The target is a bacterial protein containing a chagasin domain (proteinase inhibitor family I42): MDNATHHFEQSHFGTLHEVGLYDEVSIELLEYATAGFRWEITYESPEAVEVIDSEYVPPESDAAGAAGLRRFRLRLVREGHVRLALQMICPFRKDDPPAASGTIELQVRP

The starting nanobody, numbered sequentially along its chain, is: QVQLVETGGGLVQAGGSLRLSCAASGSISGVIFMGWFRQAPGKEREFVATILLAIGFTYYADSVKGRFTISRDNGKNMVYLQMHSLKPEDTAIYYCAALEGPLSDEAEDYNYWGQGTQVTVSS

The two are predicted to dock like this:
């Protein structure tokens, strides 16, 4: 049968969600790429997650420094608890504090 | 063209406080960061602080962390530098600067500059 797609954004940081095995997860975040920032995602259990893609959609034309949209697409390939850690960082200054950060936690069920 | 005008410089005793203001005008829609540099006599311009105008992310030189706070008021096109716990080594001309590119603490990357305002901290 069809697997579900779960949509998350920054308002979901710090929350826990029940999801199905082989479901897809889409995480959509505002990213200030022209200011030199990029979202990075790390996985507590990388073997539980299949990365489908990471896409950046630039903002509609207007103001300098406006955010575009970062979309991460993942598939859940192992049962259990999955913790996704997200940080918006400057890639050339990785030791500096992130401009934003948070987690999304998933409980993957068969 | 972007015009930047600093105000608020002056003479202050060590341990004192001072607030600098920078008014931006002109074609400011391209400006991503606004920040402050300073230059003591005989020294190179030194990065102090910068702020991402869109979301208020701030970045500071190590020498001023915890003592200085940069802030902005986008409705007035103003950026401020609140300075506390001032030391004689903070004595310099303070320059407002605007950046149309990614985060930088290098003076050569900044596109527009004010004329500067003198800050003197007496011991």
């Amino acid at each position: 049968m069809d697997n579900a797609t779960h949509h998350f954004e920054q308002s979901h940081f710090g929350t826990l969600h029940e999801v199905g095995l082989y479901d897809e997860v889409s995480i959509e975040l505002l990213e200030y790429a022209t200011a030199g920032f990029r979202w990075e995602i790390t996985y507590e259990s990388p073997e539980a997650v299949e990365v489908i893609d990471s896409e950046y959609v630039p903002p509609e034309s207007d103001a300098a420094g406006a955010a575009g949209l970062r979309r991460f697409r993942l598939r859940l390939v192992r049962e259990g608890h999955v913790r996704l850690a997200l940080q918006m960082i400057c890639p050339f200054r990785k030791d500096d504090p992130p401009a934003a950060s948070g987690t999304i936690e998933l409980q993957v069920r068969p | 063209q972007v015009q930047l005008v600093e105000t608020g410089g002056g003479l202050v005793q060590a341990g004192g406080s001072l607030r600098l203001s920078c008014a931006a005008s002109g074609s400011i829609s391209g400006v991503i960061f606004m920040g402050w540099f300073r230059q003591a006599p005989g020294k190179e311009r030194e990065f102090v602080a910068t702020i991402l105008l869109a979301i208020g992310f701030t970045y500071y030189a190590d020498s001023v962390k915890g003592r200085f706070t940069i802030s902005r008021d986008n409705g007035k096109n103003m950026v401020y530098l609140q300075m506390h716990s001032l030391k004689p080594e903070d004595t310099a001309i303070y320059y407002c600067a605007a950046l149309e590119g990614p985060l930088s603490d290098e003076a050569e990357d900044y596109n527009y500059w004010g004329q500067g305002t003198q800050v003197t901290v007496s011991s």

Every structure and binding effect here comes from computation, and none has been measured.

How does Y59->W + G101->N + L103->Y + D105->Y change the starting design's affinity? It probably lowers it sharply, and no reliable complex emerges. The binder's Y59 (CDR2) hydrogen-bonds to target R93 and D96, while its D105 (CDR3) forms a salt bridge with R93. The changes remove that hydroxyl and that charge and add bulk, which may explain the loss. The starting design remains the template.

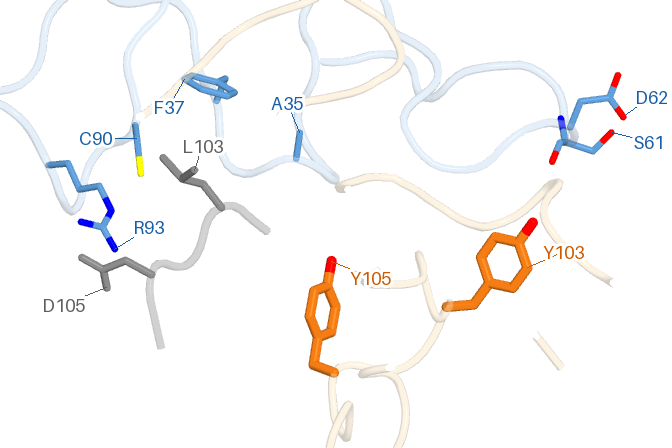
L103->Y and D105->Y overlaid on the earlier pose near target A35, F37 and R93, with old side chains gray, new ones orange and target residues blue. Each close-up shows one of several predicted models, with close polar atoms joined by dashes; only those that persist from model to model count as bonds in the text.

Would you expect V31->Y + F33->L + L103->P to loosen the binder's hold? Yes, the predicted hold is far weaker, with no dependable pose. In the template, F33 (CDR1) rests against target A35, and the backbone of L103 hydrogen-bonds to that same residue. Proline lacks a backbone NH and restricts the loop, so it may disrupt this pairing.

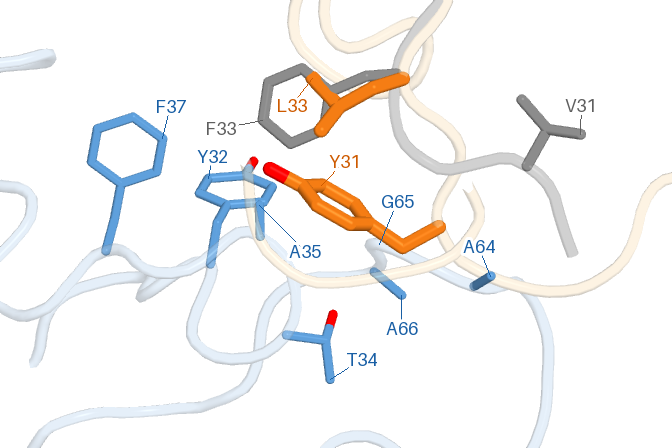
V31->Y and F33->L overlaid on the earlier pose near target T34, A35 and A64.

Is S29->D + I32->T + F33->I + G101->E predicted to bind more strongly? No, it appears much weaker and cannot be placed with confidence. The template's I32 lies against target T34, A35 and A64. A smaller, polar threonine and new acidic groups plausibly suit this uncharged patch poorly.

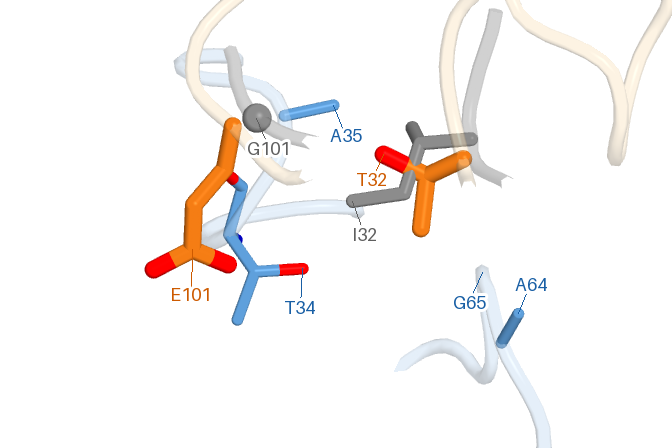
I32->T and G101->E beside target T34, A35, A64 and G65.

Is T50->A + I55->V + Y59->H + L103->A predicted to strengthen or weaken binding? It is predicted to strengthen it. The binder's A50, H59, A103 and unchanged F33 all now meet target F92. A103 also reaches P91 and keeps the backbone bond to A35, while V55 stays against Y32. The hydrogen bonds from position 59 and the D105 salt bridge disappear. Smaller side chains seem to make room for the F92 ring, a worthwhile trade, though no single change can claim the credit. This mutant becomes the template.

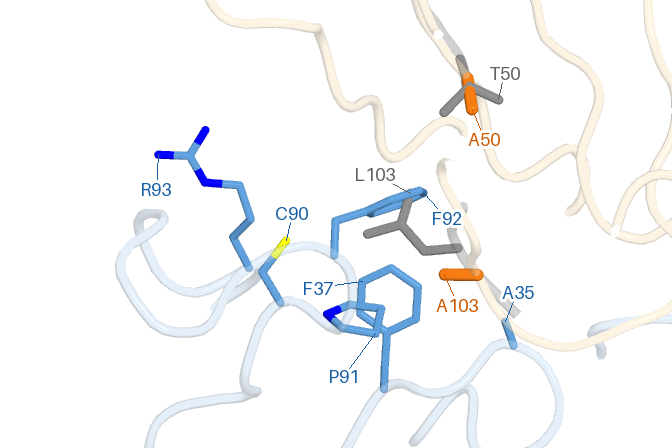
L103->A and T50->A with target A35, P91, F92 and R93.

Does V31->I + L52->F + V55->I show enhanced affinity over the template? Yes, predicted affinity rises. In CDR2, F52 keeps leucine's contacts with target Y32, A35 and F37 and adds G65, perhaps because a broad ring fills this space better. The binder's F57 trades target Y32 and M88 for P91 and F92. I31 only grazes target A64, and the restored I55 still meets Y32. All these changes carry forward into the new template.

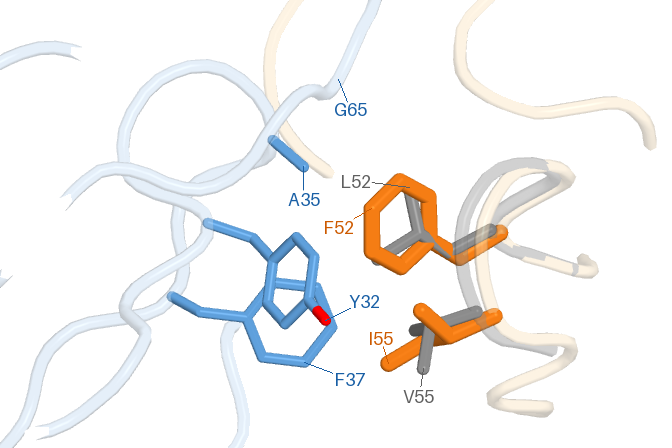
L52->F and V55->I with target Y32, A35, F37 and G65.

What does F52->M + I55->V + G101->E do to affinity? It probably lowers it greatly. M52 loses target F37, the binder's F57 slips off P91 and F92, and E101 finds no lasting partner. Valine at 55 has already appeared in a favorable mutant, so the missing ring or the added charge is the likelier cause.

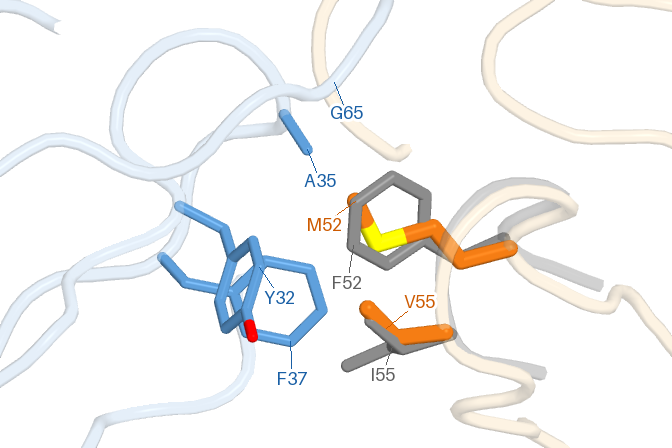
F52->M and I55->V with target Y32, A35, F37 and G65.

Should I32->L + A50->T + F57->Y + A103->P loosen the hold? Yes, considerably, and the modelled binder settles in a different position. P103 loses the backbone bond to target A35, L32 loses G65, and the binder's positions 33, 50, 57 and 59 all leave F92. Y57 and H59 now hydrogen-bond to target D96, but these polar gains apparently cannot replace the nonpolar cluster.

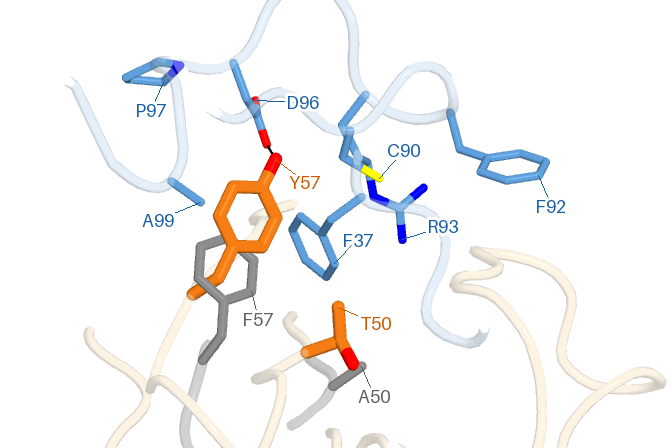
F57->Y and A50->T with target F37, F92, R93 and D96.

Is A54->P + H59->Y + A103->L predicted to bind more tightly? No, it appears to bind far more weakly. P54 gains firmer contact with target G65, and L103 keeps the bond to A35. Yet the binder's F33, A50, Y59 and L103 all lose target F92. Bringing back the larger starting residues at 59 and 103 seems to crowd that ring out.

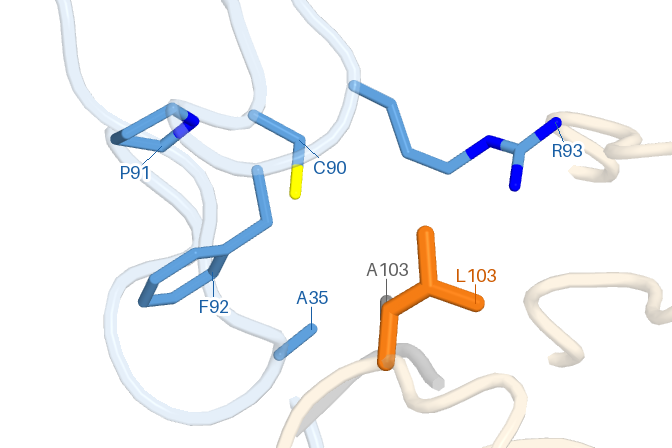
A103->L with target A35, P91, F92 and R93.

Will I31->V + F52->Y + P102->I + A103->H strengthen or weaken binding? It is predicted to weaken it severely, leaving no trustworthy pose. The template's A103 sits against target P91 and F92, where histidine may be too large. Y52 would also bring a hydroxyl into a largely nonpolar site.

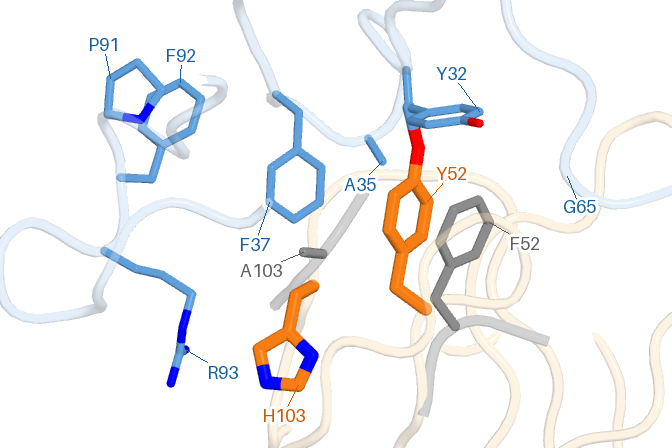
F52->Y and A103->H near target Y32, F37, P91 and F92.

Does I31->V + A50->K + S104->Y improve on the template's affinity? No, computed affinity is greatly diminished, and the binder's placement is uncertain. Positions 31 and 104 are peripheral in the template, but A50 directly touches target F92. A long, charged lysine there, near the target's positive R93, is the likeliest problem.

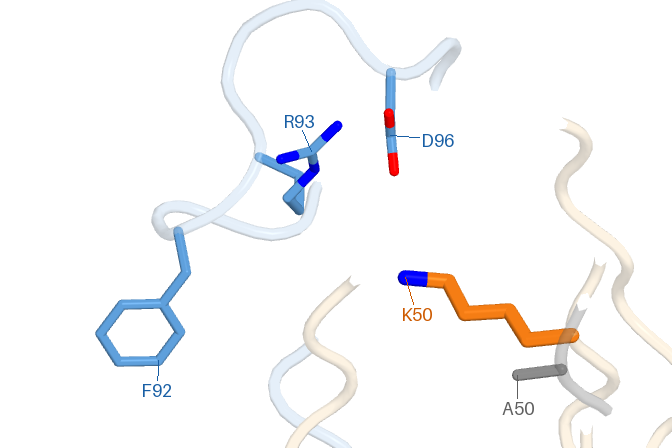
A50->K near target F92, R93 and D96.

How does F57->Y + P102->T + S104->H + D105->V affect affinity? It probably reduces it substantially. Y57 hydrogen-bonds to the backbone of target P97, H59 bonds to D96, and V105 leans on F92. However, the binder's A50 and A103 lose F92, and the backbone bond to A35 breaks. Removing the rigid P102 may let CDR3 drift.

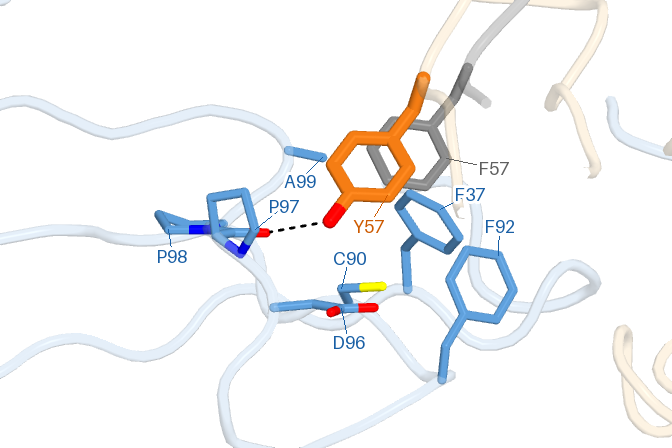
F57->Y with target F37, C90, F92, P97 and A99.

Would you expect S29->T + I31->L + P102->D to loosen the hold? Yes, the predicted hold loosens, though less drastically than in the previous mutant. T29 and L31 still only brush target A64. D102 presses closer to target A35 and G36, which offer no positive charge to pair with it. Meanwhile the binder's I32 loses G65 and its F57 loses P91, suggesting a subtly poorer fit.

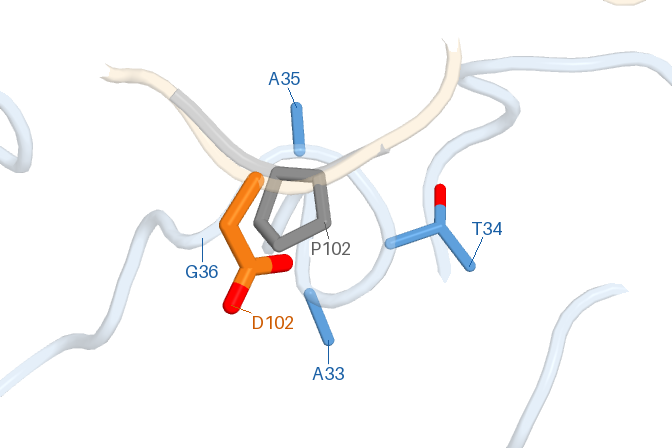
P102->D with target A33, T34, A35 and G36.

Is G30->E + I55->Y + F57->W predicted to bind more strongly? No, it appears far weaker. E30 remains peripheral, and Y55 meets target Y32 as isoleucine does. W57 keeps target F37 and A99 but loses P91 and F92, so the larger ring may fit badly. H59 gains a hydrogen bond to target D96, again without rescuing the mutant.

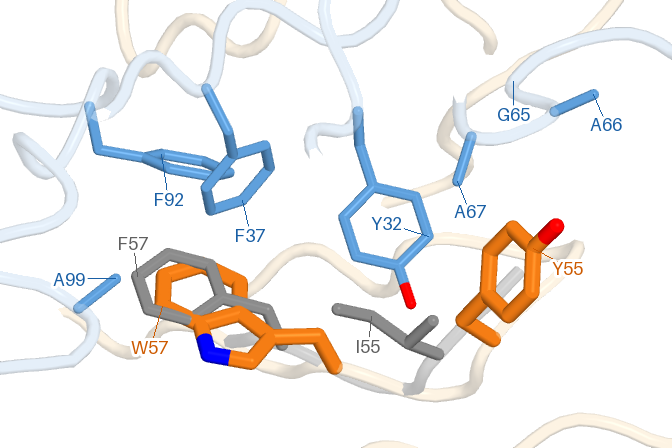
F57->W and I55->Y with target Y32, F37, F92 and A99.

Is I32->T + F52->V + A103->I expected to strengthen or weaken binding? It is expected to weaken it greatly, and no convincing complex forms. The template's I32, F52 and A103 all touch target A35. Shrinking the first two probably leaves gaps, while branched isoleucine may crowd target P91 and F92.

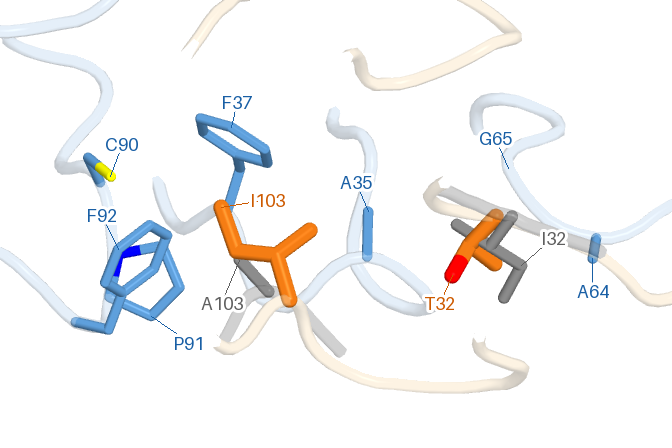
A103->I and I32->T near target A35, A64, P91 and F92.

Does F33->L + F52->P + F57->L enhance affinity over the template? No, predicted affinity falls steeply, with no reliable pose to inspect. The binder's phenylalanines together cover target Y32, A35, F37 and F92. Leucine probably cannot reproduce their broad, flat surfaces, and proline may also distort CDR2.

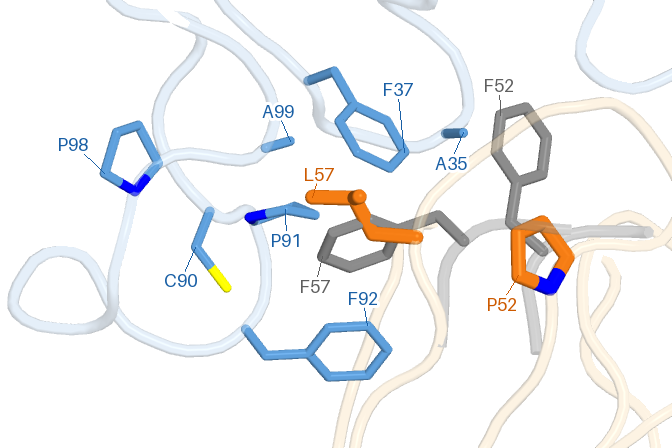
F57->L and F52->P overlaid on the earlier pose near target A35, F37, F92 and A99.

How does I31->Q + F33->D + F52->Y + I55->F change affinity? It probably lowers it a great deal, and the modelled placement is unreliable. D33 puts a charge where the binder's ring lay against target A35 and F92, which is likely costly. The added hydroxyl at 52 and extra bulk at 55 may contribute, but their effects cannot be separated.

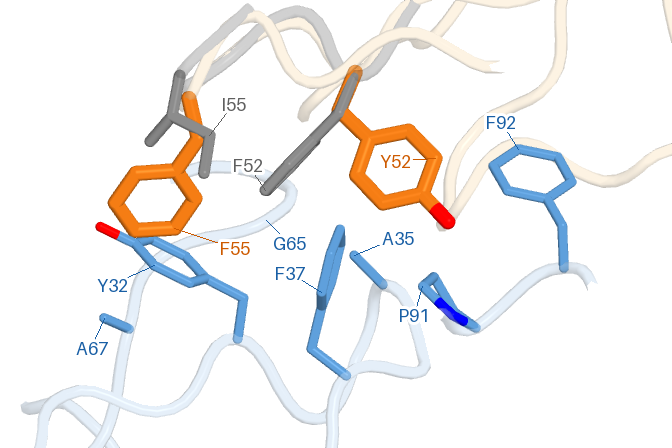
F52->Y and I55->F overlaid on the earlier pose near target Y32, F37 and G65.

The best design therefore carries V31->I + T50->A + L52->F + Y59->H + L103->A. It has a confidently modelled interface and is predicted to bind far better than the starting nanobody: QVQLVETGGGLVQAGGSLRLSCAASGSISGIIFMGWFRQAPGKEREFVAAIFLAIGFTHYADSVKGRFTISRDNGKNMVYLQMHSLKPEDTAIYYCAALEGPASDEAEDYNYWGQGTQVTVSS

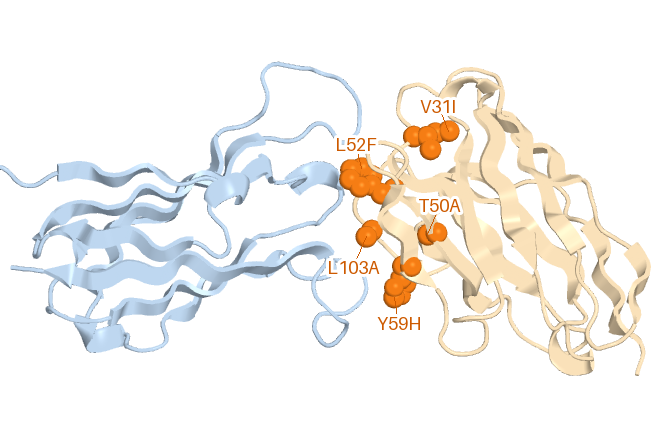
The final complex, with the target pale blue, the binder pale orange and side chains that differ from the start as orange spheres.

What does this target want from a binder? The predictions favor a close, mostly nonpolar fit around its A35, F37 and F92. On the binder, that means phenylalanine at 33, 52 and 57, with aliphatic side chains at 32, against target A35, A64 and G65, and at 55, against Y32. Alanine at 50 and 103 and histidine at 59 appear to leave room for target F92. The backbone at 103 pairs with target A35, and the binder's framework D62 forms a salt bridge with R93.

The predictions disfavor bulk or charge at 50, larger residues or proline at 103, replacing P102 or the central phenylalanines, and trading F92 contacts for hydrogen bonds to target D96. Because every mutant combines several changes, these preferences are inferences from the overall pattern.